# A Minibinder Interface on a CENP-V/GFA Domain-Containing Protein

A phenylalanine on a loop of the target, a CENP-V/GFA domain-containing protein, gathers aromatic side chains from the first two helices of a 70-residue minibinder.

Target sequence: MPMLVHPLLLRPITPFLIYRPSLVGKSYSNIFTTTANTRTQTSGRKLDGSCQCGAVEFTLQSHTPVPYQLCACSICRKVGGYSGSVNLGGIAESLQILKGKDAIKKYKAIKDRGKPNESMCSSERSFCSNCSTMLWLWDNHFPELVHPFASAIDTDLPVPDEMVCILEDSKPAWVRWPEGKKTVYKQYGDSLEGWHKKKGLFVD

Starting binder: MSEKERKLREELTSNVRKFVEDGDPIMRPFFPLWISYKAKKELGEEISEEELDEFIEETKRIAKEIIEEN

Predicted structure:
């Protein structure tokens, strides 16, 4: 038989292929004793995160772990501090809350606050109610993904070779963009997936 | 294109339209990853990478048009 597949020598028999039964990773509860092995063996890279006070600890898998995109919109600056927020991509079904589930609260931002078209966002920011650390962003229109805040991730993250800075139209002049190579958009640039793929940094 | 793929594309596009109106502005660059994830999960190899890239670009154009019209 010409190529019994692919050369088994080029694709190691890895535990994560063996450990991905379709049903094991369904729960975010810590009551399932075997899901940790399955989650650590799913595709992407494992990320560990926590809040500042240590009450909340979590893990998830990410295909897009490089913290390259800084959003300076007013929502991100009010909840994330000086220059805004950086979010990563994550697989929602891989999210495990190891500690502090009861300390996690949700916040939906207010768009156009104080204007006639003021409304509440559909997207949820989860945060530690003890220390206010922003943990992840989620939206029911994209329920299979979750977007942790890079500032909550304890895993050493790759250093991007350039930054992408978005929503400059919403940035006050006293906020400075990071030094170094960057591309600045008045509103938006590449998608999270697109940027990682064109840089060769998407984690399978 | 199979009927399964057509129906899925309509569903994903509908969610993008709703998200552009209702979602948090920081999440706008995140929906293409969701499309890729969902399409691969539902269709597997039935959708090529080229077809998926073209569909993603279509949804990005739709999102941009909605924002510029509002």
């Amino acid at each position: 038989m010409p190529m019994l597949v692919h050369p088994l020598l080029l694709r190691p028999i890895t535990p994560f292929l063996i450990y991905r039964p379709s049903l094991v990773g369904k729960s975010y509860s810590n009551i399932f004793t075997t899901t940790a092995n399955t989650r650590t063996q799913t595709s992407g890279r494992k990320l560990d995160g926590s809040c500042q006070c240590g009450a909340v600890e979590f893990t998830l898998q990410s295909h897009t772990p490089v913290p390259y995109q800084l959003c300076a919109c007013s929502i991100c600056r009010k909840v994330g501090g000086y220059s805004g927020s950086v979010n990563l991509g994550g697989i929602a079904e891989s999210l495990q809350i190891l500690k502090g589930k009861d300390a996690i609260k949700k916040y939906k931002a207010i768009k156009d606050r104080g204007k006639p078209n003021e409304s509440m966002c559909s997207s949820e920011r989860s945060f530690c109610s003890n220390c206010s650390t922003m943990l992840w962003l989620w939206d029911n229109h994209f329920p299979e993904l979750v977007h942790p805040f890079a500032s909550a991730i304890d895993t050493d993250l790759p250093v991007p070779d350039e930054m992408v800075c978005i929503l400059e139209d919403s940035k006050p002049a006293w906020v400075r963009w990071p030094e170094g190579k960057k591309t600045v958009y008045k509103q938006y640039g590449d998608s999270l997936e697109g940027w990682h793929k064109k840089k060769g940094l998407f984690v399978d | 294109m199979s009927e399964k793929e057509r129906k899925l594309r309509e569903e994903l596009t509908s969610n993008v339209r709703k998200f552009v109106e209702d979602g948090d502005p920081i999440m706008r660059p995140f929906f293409p990853l969701w499309i890729s994830y969902k399409a691969k999960k539902e269709l597997g190899e039935e959708i090529s990478e080229e077809e998926l890239d073209e569909f993603i670009e279509e949804t990005k154009r739709i999102a941009k048009e909605i924002i510029e019209e509002n």

That residue is the target's Phe142. Binder helix 1 lies beside it, while helix 2 runs across the site and supplies most of the interface. Each candidate below adds one mutation to the working design, the best design so far. All structures are computed, and every outcome is inferred from them without any measurement.

## The central helix and its flanks

The first candidate, Met27Lys, gives a predicted loss. In helix 2, the binder's methionine rests against target Leu137, Trp138 and Asp139. Lysine gives up Trp138 and forms a hydrogen bond to target His147, which probably does not repay the cost of partly burying a charge.

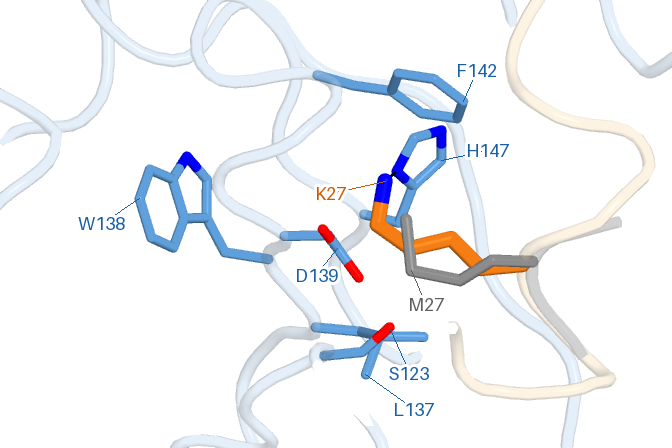
Met27Lys, with the old side chain in gray, the new one in orange and target residues, including Leu137, Trp138, Asp139 and His147, in blue. Here and below, any dashes link polar atoms that lie close in one sampled model; only those that persist from model to model count as bonds in the text.

With Asn15Gln, the modelled interface deteriorates sharply. This helix 1 asparagine hydrogen-bonds to the backbone of target His141, whereas glutamine only grazes that residue. The extra methylene appears to carry the amide out of bonding position.

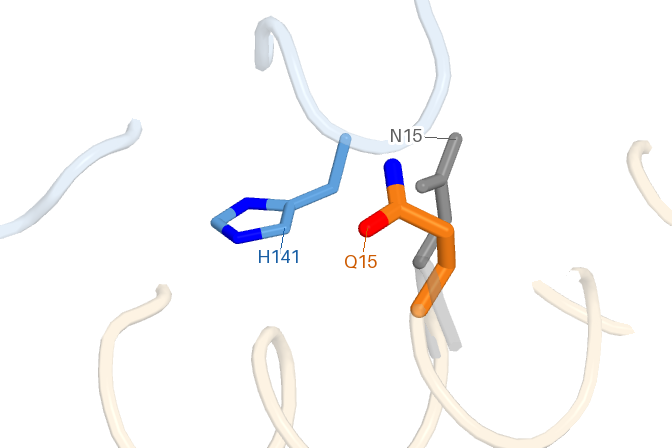
Asn15Gln beside target His141.

Pro29Gly leaves predicted binding about the same. The proline, in helix 2, lies against target Gln69 and Tyr188, and its backbone bonds to that of Leu192. Glycine loses these contacts and merely brushes target Ser191 and Leu192, so the ring seems dispensable. Without a gain, the mutation is not retained.

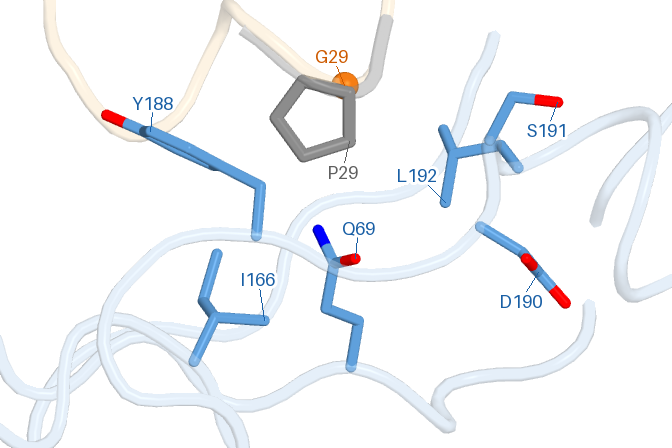
Pro29Gly among target Gln69, Tyr188, Ser191 and Leu192.

Trp34Leu makes the design far less likely to bind, by the model. Further along helix 2, the tryptophan covers target Phe142 and Leu145 and hydrogen-bonds to Glu144. Leucine still reaches both hydrophobic partners but lacks the flat ring and the hydrogen bond, and this candidate alone cannot separate the two losses.

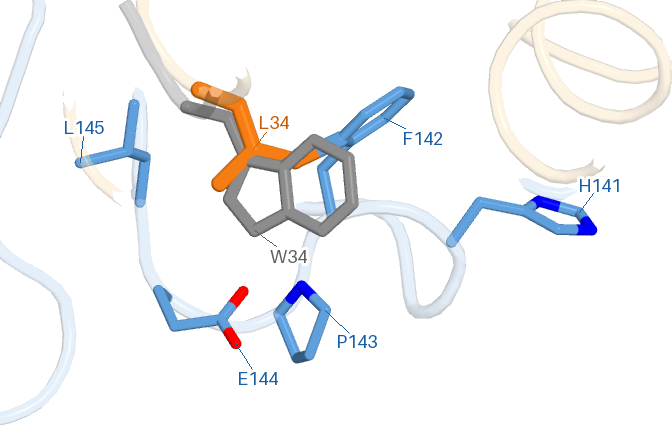
Trp34Leu against target Phe142, Glu144 and Leu145.

Pro25Lys brings a large predicted loss. The proline opens helix 2, touching target Lys111 and bonding through its backbone to Tyr188. The variant cannot be placed reliably on the target, so its contacts are unknown. Lysine may loosen the start of the helix or be repelled by Lys111.

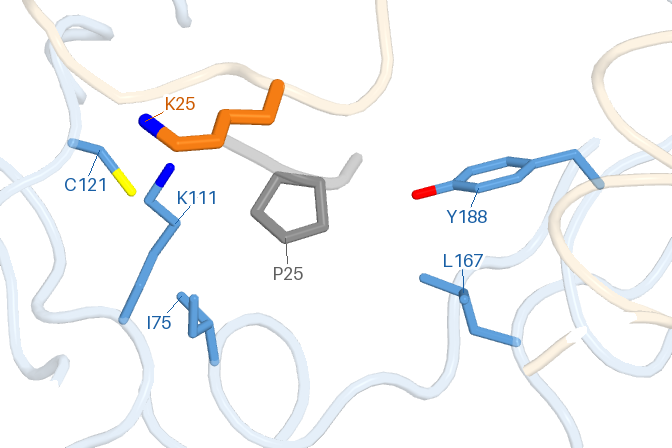
Pro25Lys laid onto the earlier design's pose, near target Lys111, Cys121 and Tyr188.

## The periphery

For Glu49Phe, in helix 3, the model predicts a loss. The glutamate scarcely reaches target Lys197, while phenylalanine meets Leu8 and Arg11 near the target's amino terminus. Elsewhere, binder Asp22 loses a backbone hydrogen bond to target Ser122. Packing outside the main site apparently offers little, although the cause of the loss is unclear.

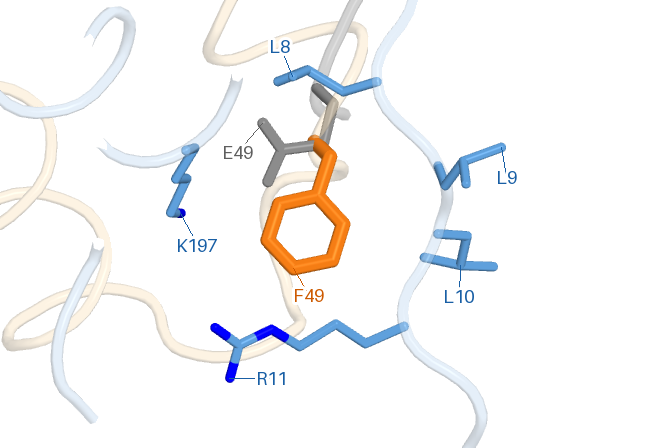
Glu49Phe with target Leu8, Arg11 and Lys197.

Ile67Val has no appreciable effect on the modelled interface. Near the end of helix 3, both side chains only skim target Gln187, so removing a methyl group sacrifices little.

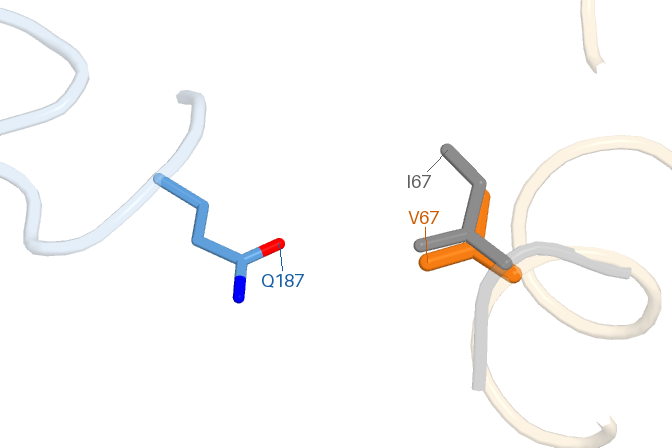
Ile67Val near target Gln187.

Ile67Leu is likewise neutral in the prediction. Moving the branch point leaves no persistent target contact, which suggests that the glancing approach to Gln187 contributes little.

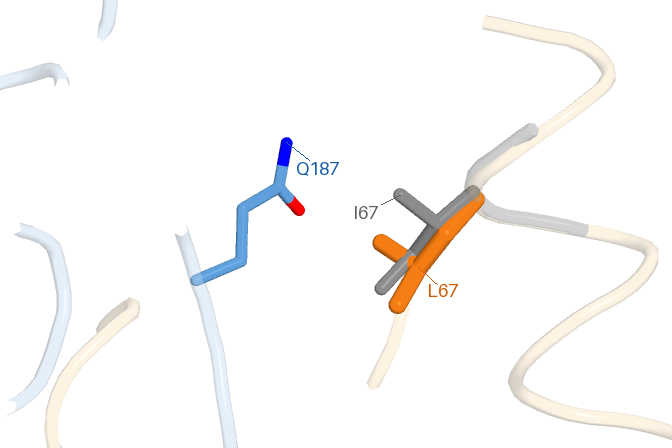
Ile67Leu shown with target Gln187.

After Glu21Tyr, the design is about as likely to bind, by the model. This helix 1 position hydrogen-bonds to target Lys111 through its backbone, which tyrosine can do too. The starting sequence remains the working design.

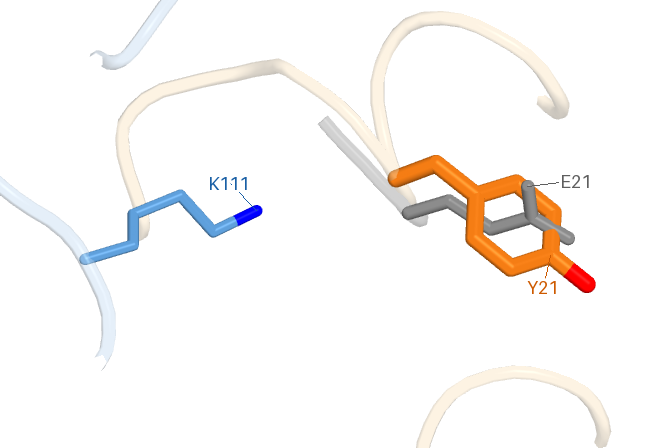
Glu21Tyr beside target Lys111.

## Helix 2 and the adjoining segments

Pro32Gly produces a predicted gain and becomes the working design. The proline sits against target Ser191, whereas glycine only lightly touches Ser191 and Glu193. Binder Ile26 now reaches target Asn87, and binder Phe30 reaches Leu88 and Gly89, although binder Tyr37 loses Leu145. Removing a rigid ring from within the helix plausibly lets these hydrophobic neighbours settle closer to the target.

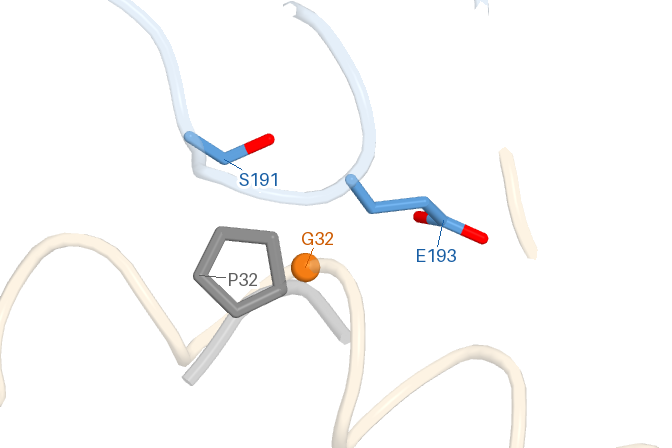
Pro32Gly next to target Ser191 and Glu193.

On this background, Asp24Glu leaves the prediction essentially unchanged. In the loop before helix 2, either acid forms a salt bridge with target Arg125 and a backbone hydrogen bond to Ser123. The longer glutamate packs more widely, including against target Ile75, but binder Pro25 loses its bond to target Tyr188, and the changes may cancel.

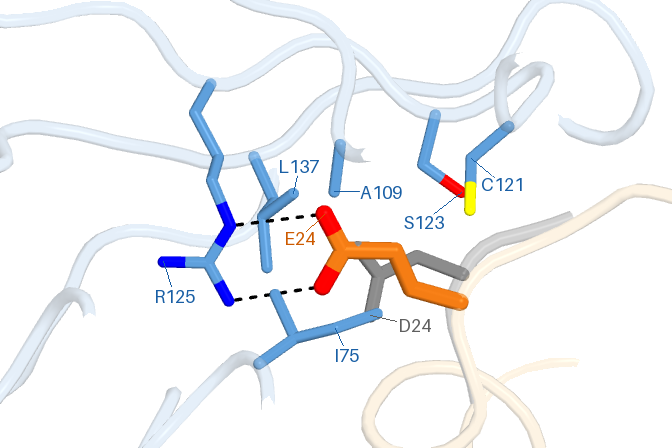
Asp24Glu among target Ile75, Cys121, Ser123 and Arg125.

Glu49Asp yields neither a predicted gain nor a loss. In the working design the glutamate makes only marginal contact with target Arg39, and the shorter aspartate has no regular partner. Either acid seems suited to this outlying position.

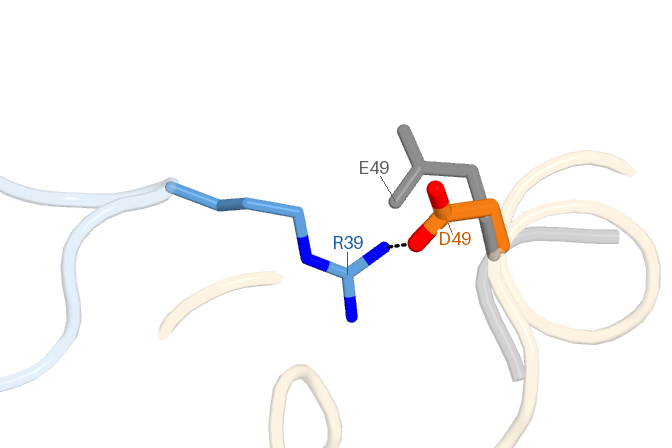
Glu49Asp shown with target Arg39.

With Trp34Tyr, the modelled interface holds steady. Tyrosine keeps target Phe142 but relinquishes Pro143, Leu145 and the hydrogen bond to Glu144. Since leucine also lacks that bond and fares far worse, an aromatic ring against Phe142 is the likelier requirement. The comparison is imperfect, because only the tyrosine candidate carries Pro32Gly.

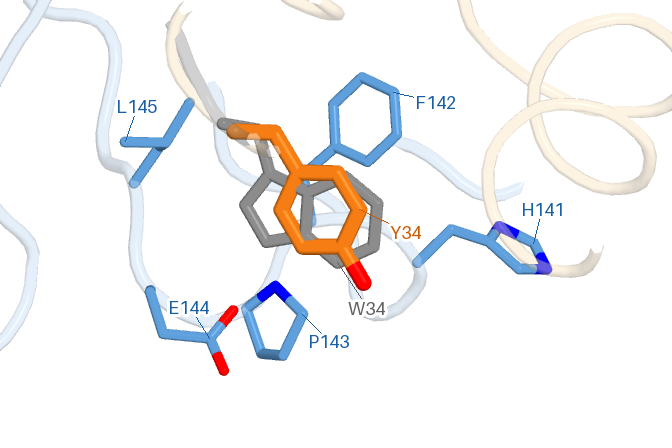
Trp34Tyr against target Phe142, Pro143, Glu144 and Leu145.

Pro29Leu is less likely to bind, by the model. Leucine retains target Gln69 and Tyr188 and adds packing against Ile166 and Leu192, but the backbone bond to Leu192 disappears. Binder Ile26 and Met27 also lose target Ser85 and Trp138, respectively. Glycine drops the same bond without penalty, so bulk that displaces neighbours is the more plausible cause.

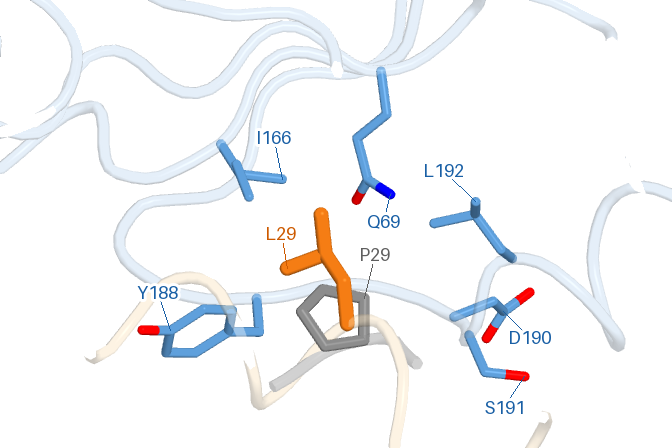
Pro29Leu among target Gln69, Ile166, Tyr188 and Leu192.

## Around the target's His141 and Phe142

Asn15His leads to a predicted loss. Histidine preserves the hydrogen bond to the backbone of target His141 and leans against that residue, while binder Trp34 loses target Pro143. Keeping the bond may explain why it costs less than glutamine, but the compact asparagine appears to fit better than either.

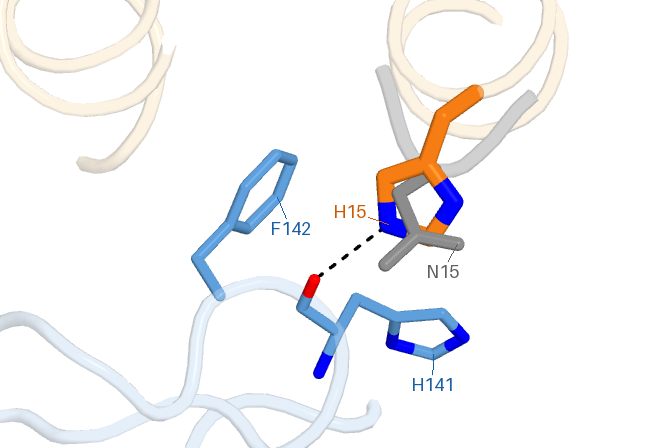
Asn15His beside target His141 and Phe142.

With Phe19Val, the modelled interface improves, and the mutation joins Pro32Gly in the working design. This helix 1 phenylalanine contacts target Asp139, His141 and Phe142, and valine keeps the latter two. Binder Met27 and Phe30 now also reach Phe142, and binder Pro25 meets target Cys73, although Met27 leaves target Trp138 and binder Asp24 leaves Cys121. The smaller side chain probably makes room for helix 2 to close around Phe142.

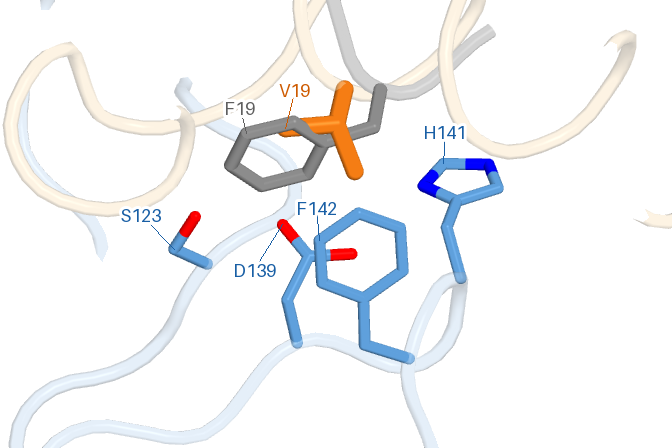
Phe19Val with target Asp139, His141 and Phe142.

Phe31Tyr causes the modelled interface to deteriorate. Both rings lie against target Phe142 and Ser191, and tyrosine also reaches Tyr188. However, binder Pro25 and Arg28 lose their hydrogen bonds to Tyr188, and binder Asp53 approaches the like-charged target Glu193. The added hydroxyl seems to disturb an existing polar arrangement.

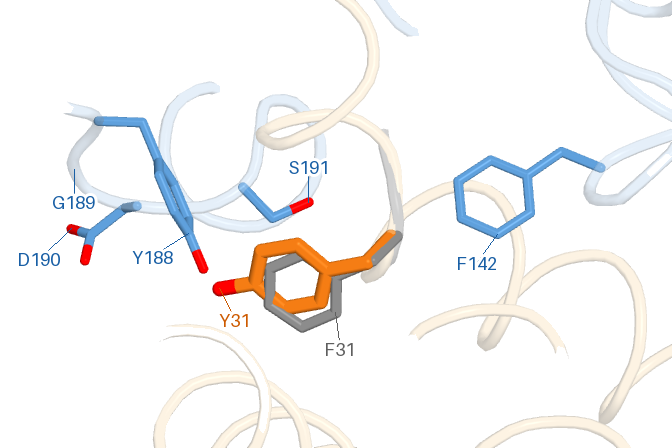
Phe31Tyr among target Phe142, Tyr188 and Ser191.

## The interface as a whole

The best design carries Phe19Val/Pro32Gly. Its interface is predicted with confidence, and by the model it is far more likely to bind than the starting design.

Final binder: MSEKERKLREELTSNVRKVVEDGDPIMRPFFGLWISYKAKKELGEEISEEELDEFIEETKRIAKEIIEEN

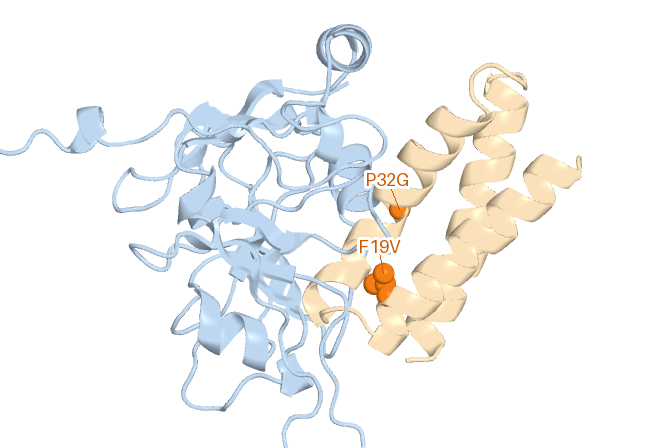
The final complex, with the target in pale blue, the binder in pale orange and the Phe19Val/Pro32Gly positions marked by orange spheres.

The predictions favor a closely seated hydrophobic face on binder helix 2. Its Ile26 lies against target Cys71, Cys76, Ser85 and Asn87, while its Met27, Phe30, Phe31 and Trp34 surround target Phe142. Among the binder residues tried, the model prefers uncharged methionine at 27, phenylalanine at 31 and an aromatic ring at 34. Smaller residues appear to make room for this packing: valine at 19, glycine at 32, and proline or glycine at 29.

At the binder's edges, the predictions favor Asn15 for the backbone of target His141, proline at 25 to begin helix 2, and either acid at 24 opposite target Arg125. They argue against lysine at 25 or 27, larger side chains at 15 or 29, a hydroxyl at 31, leucine at 34 and phenylalanine at 49, while the mutations tried at 21 and 67 make little difference. On this target, the predicted gains come from trimming residues beside the hydrophobic core while preserving the core itself.